# A helical minibinder against the NUDIX protein YjhB

Target, the ADP-ribose pyrophosphatase YjhB: MSSLAVPAVSVALVRGDRILLVRRGRAPSLGLYAFPGGRVEAGETIEEAARRELLEETGLTAGELSPHREYLIAREPDGKPVDFRLQVFKGLYRDGEAEAGDDADEAGWFTLADMESLPVIASVLEVARELLTVPDADLRS

Starting binder: QSLEELEKEAFRLLEEFRKLRENVDKFSPEKKEEFEDYYFEILLAYHFGFHPTPELLKQFIEFLKEAIEIFR

The predicted pose of the binder on its target:
Amino acid sequence: MSSLAVPAVSVALVRGDRILLVRRGRAPSLGLYAFPGGRVEAGETIEEAARRELLEETGLTAGELSPHREYLIAREPDGKPVDFRLQVFKGLYRDGEAEAGDDADEAGWFTLADMESLPVIASVLEVARELLTVPDADLRS
Amino acid sequence: QSLEELEKEAFRLLEEFRKLRENVDKFSPEKKEEFEDYYFEILLAYHFGFHPTPELLKQFIEFLKEAIEIFR
């Protein structure tokens, strides 16, 4: 594994027919909608990073989080070398009110239909389609 | 300028920016951390953010040119 790959996480938190998104509040992704997430910092596990980013960006805590998908993001189309590894966690909303924090300028709950008119990161839309078309019971691991 | 031409320009500039990382250990600890934040955000935007519009892609290209200048 290349030491140059950046470890990253995000959290796909589902609430009924809606999923939690934040709007990026700084360049170069200014105005793009994404899951809460960021770089994994020294001294934390990937799950700890996911929970920290969720709290920092939205003020929410999650119950159970489980791995959903890992993206290995390649520098070139042929899949090498890897630029970063993104672990997407999934979970269900429990309680609390989402409030944008950190570098986000909006945090909220969106349906798939809502996303059709928003500048949503493509991989986020892919995951949202996977998660919002199944019963809540299937989102547990 | 076509979407395809903009995508090619963004790729070229991204390759230039990636080369700067080869020397990141020569930066002060503070500048290294700043570079890694730029690097993460630029890679995220490049890999996940460029379906929307030529305008967003142009903004990315301008940001990338500025980042290269900061860290060259």

The binder has three helices, and helix 2 supplies most of the starting interface. It lies across target strands bearing Val6, Ala8, Ile73 and Phe84, flanked by the charged Arg24, Arg39 and Asp83. Helix 1 reaches the target's Arg75, and helix 3 meets the loop around Ala27 and Pro28.

All structures and binding effects here are computed estimates that experiments would have to confirm. Each step mutates the parent, the best design so far. Mutated residues are always the binder's.

## Helix 2 and the target's arginines

Step 1, Phe40→Leu, is predicted to be neutral. Phe40 lies against target Ala8, Gly38 and Arg39, whereas leucine keeps Arg39 and picks up Phe84. An aromatic ring seems dispensable here. The parent is unchanged.

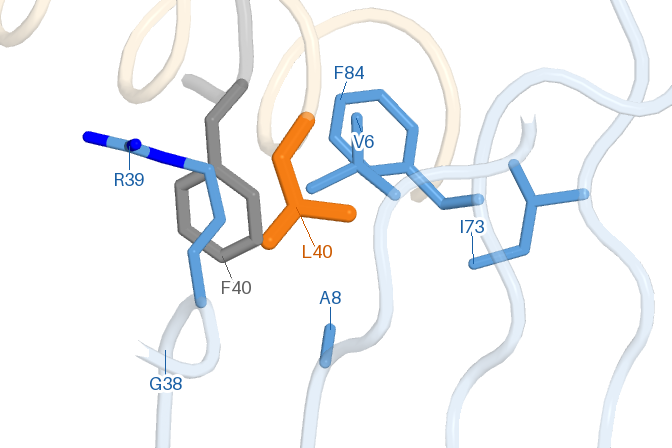
Phe40→Leu near Ala8, Gly38, Arg39 and Phe84, with the old side chain gray, the new one orange and target residues blue. Only one of the repeated predictions is pictured each time, with dashes for its possible hydrogen bonds; a bond that most other predictions lack is treated as absent in the text.

Step 2 combines Arg18→Glu, Arg21→Val and Gly49→Ile, and the modelled interaction holds level. Arg18 pairs with target Asp83 but sits near the like charge of Arg75; glutamate forms a salt bridge with Arg75 instead. Val21 gives up a hydrogen bond to the target's Leu4 backbone, and Ile49 only grazes Pro28 as the binder shifts. Gains and losses may cancel, and the parent stays.

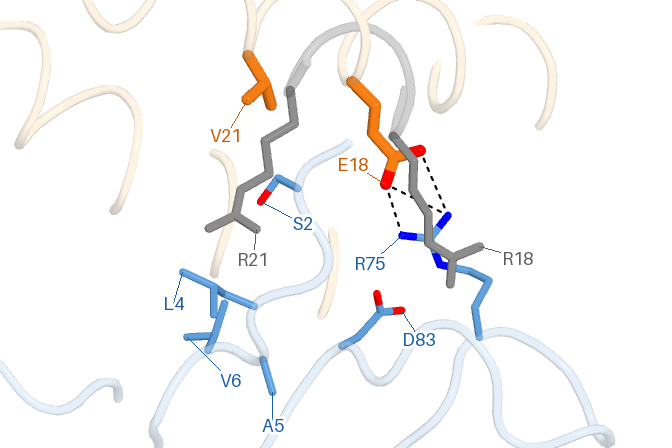
Arg18→Glu and Arg21→Val with target Leu4, Arg75 and Asp83.

In step 3, Arg18→Gln, Glu41→Tyr and Gly49→Thr are together predicted to be neutral. Gln18 retains only packing against target Arg75. Tyr41 trades a salt bridge with Arg24 for broad contact with the Pro28–Leu30 loop, including a backbone hydrogen bond, while Thr49 stays peripheral. None is kept.

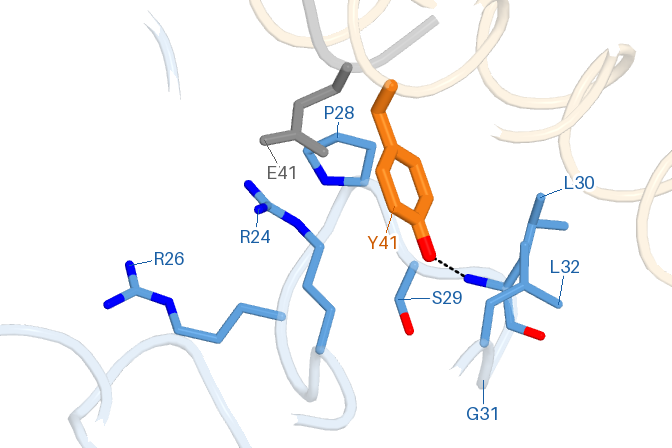
Glu41→Tyr beside target Arg24, Pro28, Ser29 and Leu30.

Step 4 introduces Glu15→Leu, Glu33→Leu and Leu43→Gly, and the modelled interaction gets much weaker. No reliable placement emerges, so only the old contacts can be read. Glu15 hardly meets the target, but Glu33 pairs with Arg39 and Leu43 rests on Asp83 and Phe84. Removing either contact could hurt, and glycine also tends to destabilize helices. The set is dropped.

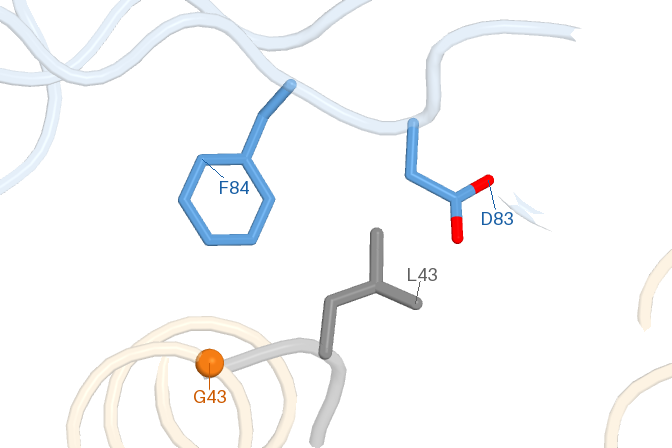
Leu43→Gly with target Asp83 and Phe84, the variant laid onto the parent's pose.

Step 5, Glu36→Met, is computed to be unfavorable and is also dropped. Glu36 only brushes target Arg39, and the variant's position is uncertain, so the contacts do not explain the loss.

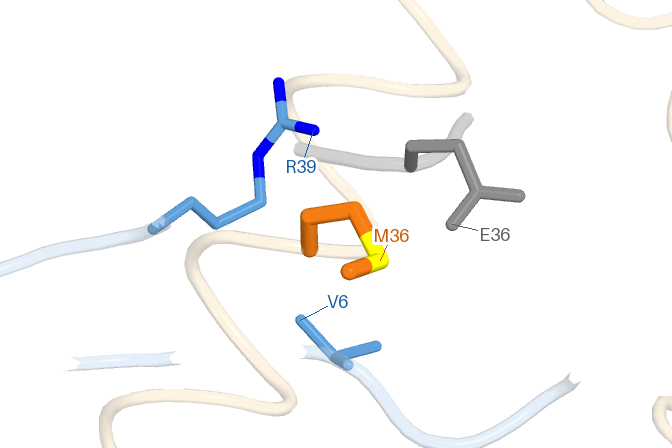
Glu36→Met near target Val6 and Arg39, the variant laid onto the parent's pose.

## Binder loops and the faces of helices 2 and 3

With Pro52→Leu in step 6, the modelled interaction gets stronger. Pro52, in the loop before helix 3, has no lasting target contact, and leucine merely skims Leu32. The binder shifts, however: its Leu44 meets target Arg24, Leu56 meets Ser29, and Gln59 hydrogen-bonds to the Leu30 backbone. The benefit is probably indirect, with removal of the rigid proline letting helix 3 settle against the target. This variant becomes the parent.

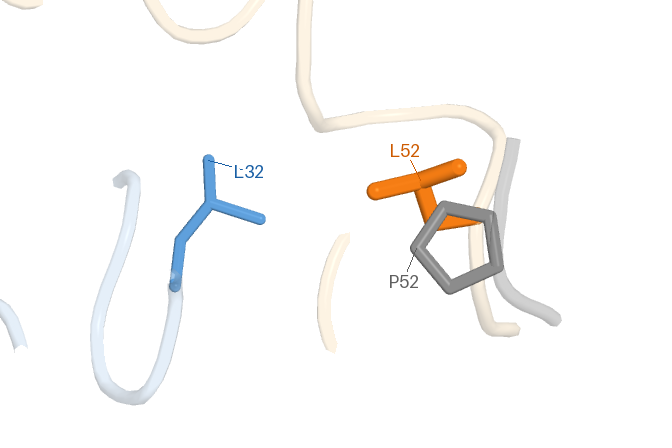
Pro52→Leu beside target Leu32.

Step 7, Lys26→Ser, is predicted to be neutral, as might be expected when neither side chain engages the target. Lys26 stays.

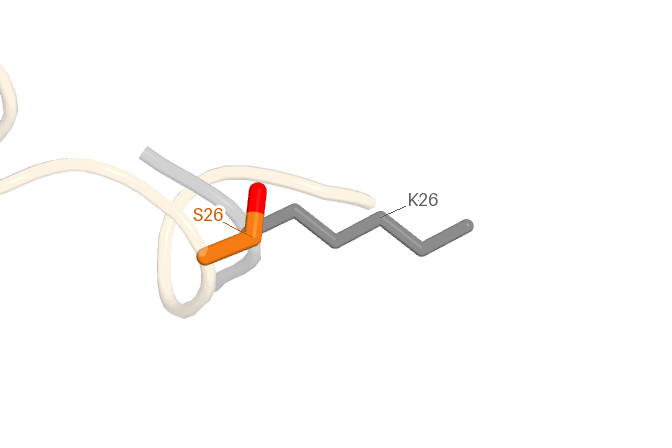
Lys26→Ser, with no target residue close enough to draw.

Step 8 brings Glu36→Leu, Phe48→Asn and Phe63→Tyr, a combination computed to be favorable. Leu36 lies against target Arg39, as the glutamate does in the parent. Asn48 keeps Ile121 but releases Ile73 and Phe84, and Tyr63 keeps Pro28 but releases Ala27. In the shifted pose, the binder's Arg18 leaves Arg75 and Asp83 to pair with Glu76, while its Arg21 moves up to Arg75. The mutated residues add no contacts, so repositioning may explain the gain. All three are carried forward, though none can be credited alone.

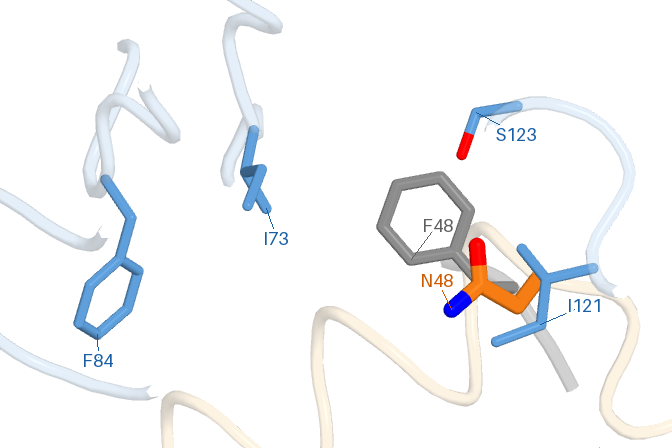
Phe48→Asn with target Ile73, Phe84 and Ile121.

For step 9, Tyr39→Val, Leu43→Gln and Tyr46→Glu leave the modelled interaction about the same. Val39 loses the tyrosine's hydrogen bond to target Asp83 and its packing on Phe84, and Glu46 loses touch with Pro77. Gln43 still covers Phe84 and adds a hydrogen bond to Glu76. New binder contacts with the target's Leu4 and Val6 may compensate as the pose moves. The parent is retained.

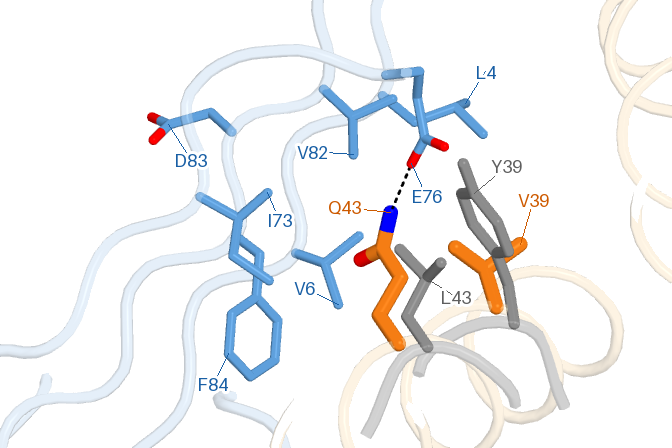
Leu43→Gln and Tyr39→Val among target Val6, Glu76, Asp83 and Phe84.

## Charge pairs and backbone hydrogen bonds

Step 10, with Glu33→Lys, Leu36→Ile and Gln59→Ala, is predicted to be strongly deleterious. Lys33 replaces the salt bridge and backbone hydrogen bond to target Arg39 with a like charge. Ala59 cannot make the glutamine's hydrogen bonds to the Ser29 and Leu30 backbone. Ile36 preserves contact with Arg39, making the other two mutations the likelier causes. The set is discarded.

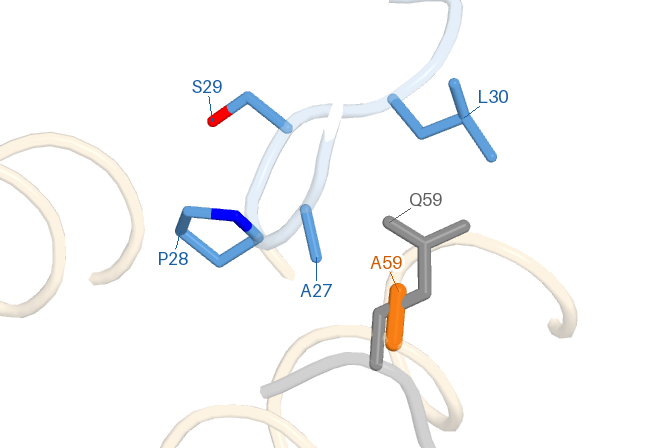
Gln59→Ala against the target loop from Ala27 to Leu30.

Step 11 makes Arg18→Asp, Glu33→Asp and Phe40→Leu, and the modelled interaction gets stronger. Asp18 forms a salt bridge with target Arg75 in place of the old one with Glu76. Asp33 preserves both interactions with Arg39. Leu40 gives up Ala8 and Gly38 but holds Arg39 and Phe84, while the binder's Leu36 gains Val6 and its Leu43 gains Asp83.

The new charge pair is a plausible contributor. Still, Glu18 makes the same pair in the neutral step 2, and Leu40 alone is neutral in step 1, so context probably matters. This variant is the new parent.

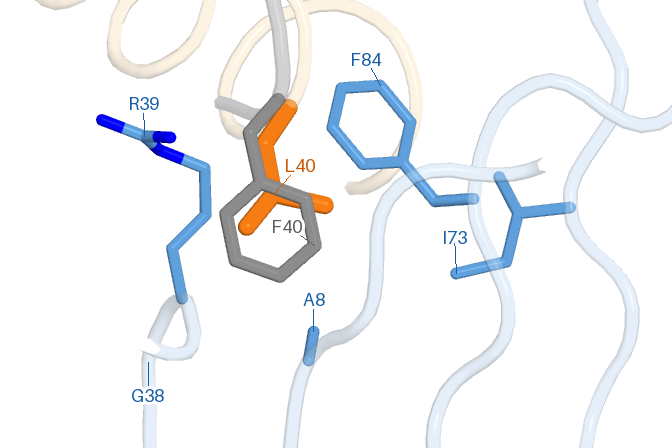
Phe40→Leu with target Ala8, Gly38, Arg39 and Phe84.

In step 12, Arg21→Glu, Leu40→His and Gln59→Glu are computed to be highly unfavorable. Glu21 abandons salt bridges with target Glu76 and Asp83 for hydrogen bonds along Ser2 to Leu4. The more polar His40 leaves Phe84, and Glu59 keeps the Leu30 hydrogen bond but loses the one to Ser29. The binder moves, and its Tyr39 separates from Asp83. The new contacts apparently cannot replace the old, and the parent stands.

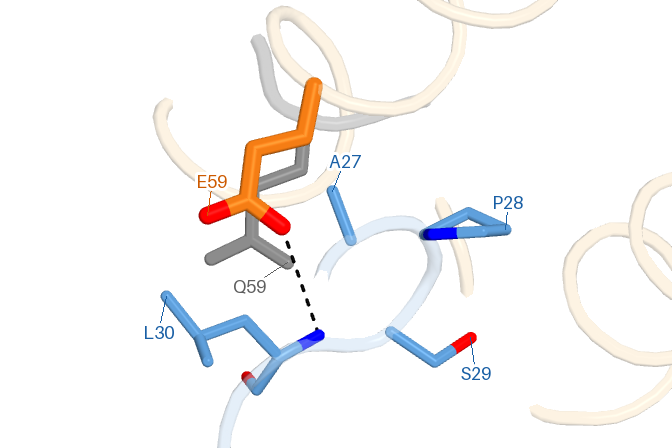
Gln59→Glu beside target Ala27, Pro28, Ser29 and Leu30.

Step 13, Lys58→Glu, is predicted to be neutral and is not kept. Although it neighbors the binder's Gln59, position 58 makes no stable target contact with either charge.

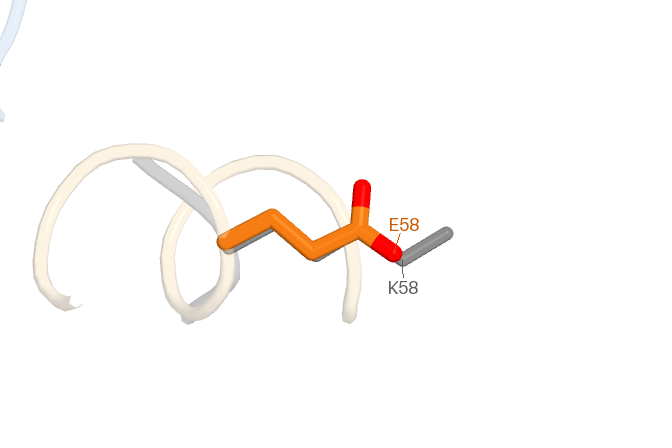
Lys58→Glu, with no target residue within drawing range.

## Packing around Phe84 and Pro28

Step 14 combines Glu41→Asp, Leu43→Arg and His47→Trp, and the modelled interaction becomes far weaker. The shorter Asp41 no longer reaches target Arg24 or Pro28. Arg43 hydrogen-bonds to the Arg75 backbone but leaves Asp83 and Phe84. Trp47 exchanges a hydrogen bond to the Ala74 backbone for packing along Leu72 to Ala74. The bulkier side chains may displace helix 2, which also loses packing on Val6 and Arg39. None is retained.

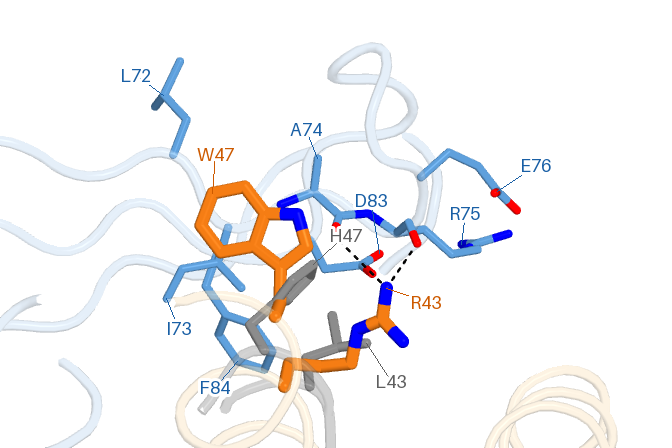
Leu43→Arg and His47→Trp near target Ile73, Ala74, Arg75 and Phe84.

Step 15, comprising Leu40→Val, Leu44→Tyr and Ala45→Leu, is also predicted to be strongly deleterious. Each residue gains partners: Val40 adds target Val6, Tyr44 reaches Phe84, Leu86 and Ile121, and Leu45 adds Ser29. Yet the pose shifts, pulling the binder's Tyr39 off Phe84 and its Leu43 off Ile73. Extra bulk at 44 and 45 may disturb the existing fit, and the parent is kept.

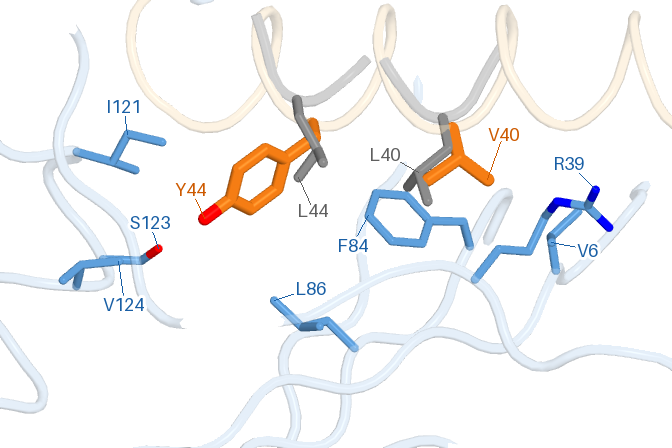
Leu40→Val and Leu44→Tyr with target Val6, Arg39, Phe84, Leu86 and Ile121.

With Asp25→Gly in step 16, the modelled interaction is essentially unchanged. Neither residue holds the target, and easing the like-charge approach of binder Arg21 to target Arg75 brings no evident benefit. Asp25 stays.

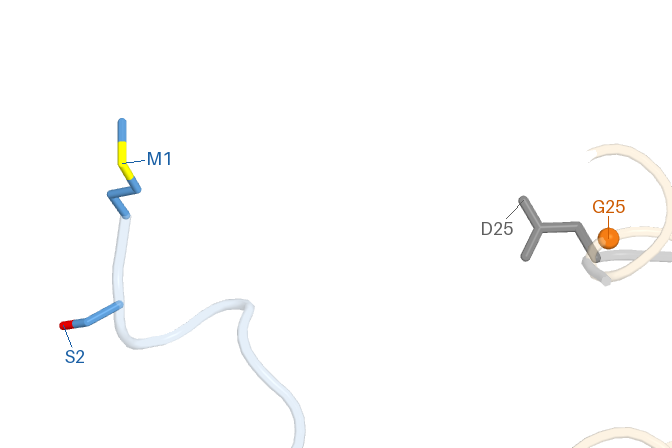
Asp25→Gly near target Met1 and Ser2.

Step 17 introduces Tyr46→His, Gln59→Thr and Tyr63→His, which are computed to be very unfavorable. His46 loses a marginal contact with target Arg75, and the short Thr59 loses all of the glutamine's hold on the Ala27–Leu30 loop. His63 moves from Pro28 to Leu30 and hydrogen-bonds to its backbone, but that apparently cannot make up for the losses in the shifted pose. The set is dropped.

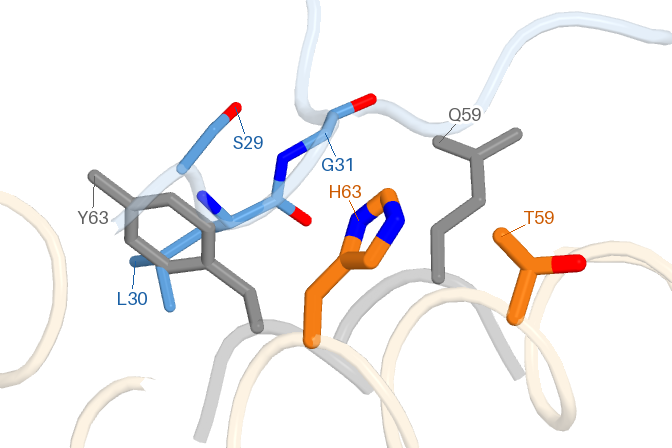
Tyr63→His and Gln59→Thr near target Ser29, Leu30 and Gly31, with the old binder laid onto the new pose.

## What the target wants

The best design comes from step 11 and carries Arg18→Asp, Glu33→Asp, Glu36→Leu, Phe40→Leu, Phe48→Asn, Pro52→Leu and Phe63→Tyr. Its interface is confidently modelled, and its predicted interaction is far stronger than the starting binder's.

Final binder: QSLEELEKEAFRLLEEFDKLRENVDKFSPEKKDEFLDYYLEILLAYHNGFHLTPELLKQFIEYLKEAIEIFR

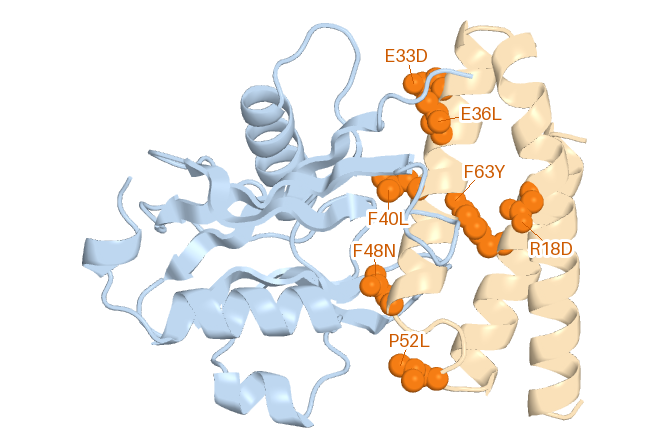
The final complex, with the target pale blue, the binder pale orange and side chains that differ from the start as orange spheres.

The predictions favor a moderately sized hydrophobic face on helix 2. Binder Leu36, Tyr39, Leu40 and Leu43 together cover target Val6, Ile73, Phe84 and the side chain of Arg39, with a small Ala45 against Pro28. Large aromatics are not required at 40 or 48.

Around this face, the favored design matches the target's charges. Binder Asp33 and Asp37 pair with Arg39, Glu41 with Arg24 and Asp18 with Arg75, while binder Arg21 bridges to Glu76 and Asp83.

Leucine is preferred to proline at 52, apparently helping binder Leu56 and Gln59 reach the loop around target Ser29. Glutamine at 59 looks worth preserving for its backbone hydrogen bonds: every variant replacing it has a much weaker modelled interaction, though each carries other mutations.

With the same caveat, the predictions argue against losing the acid at 33, placing glycine or arginine at 43, or adding bulk at 44, 45 and 47. Methionine at 36 is unfavorable on its own in the starting binder. The mutations tried at 25, 26 and 58, which lack steady target contact, make little predicted difference.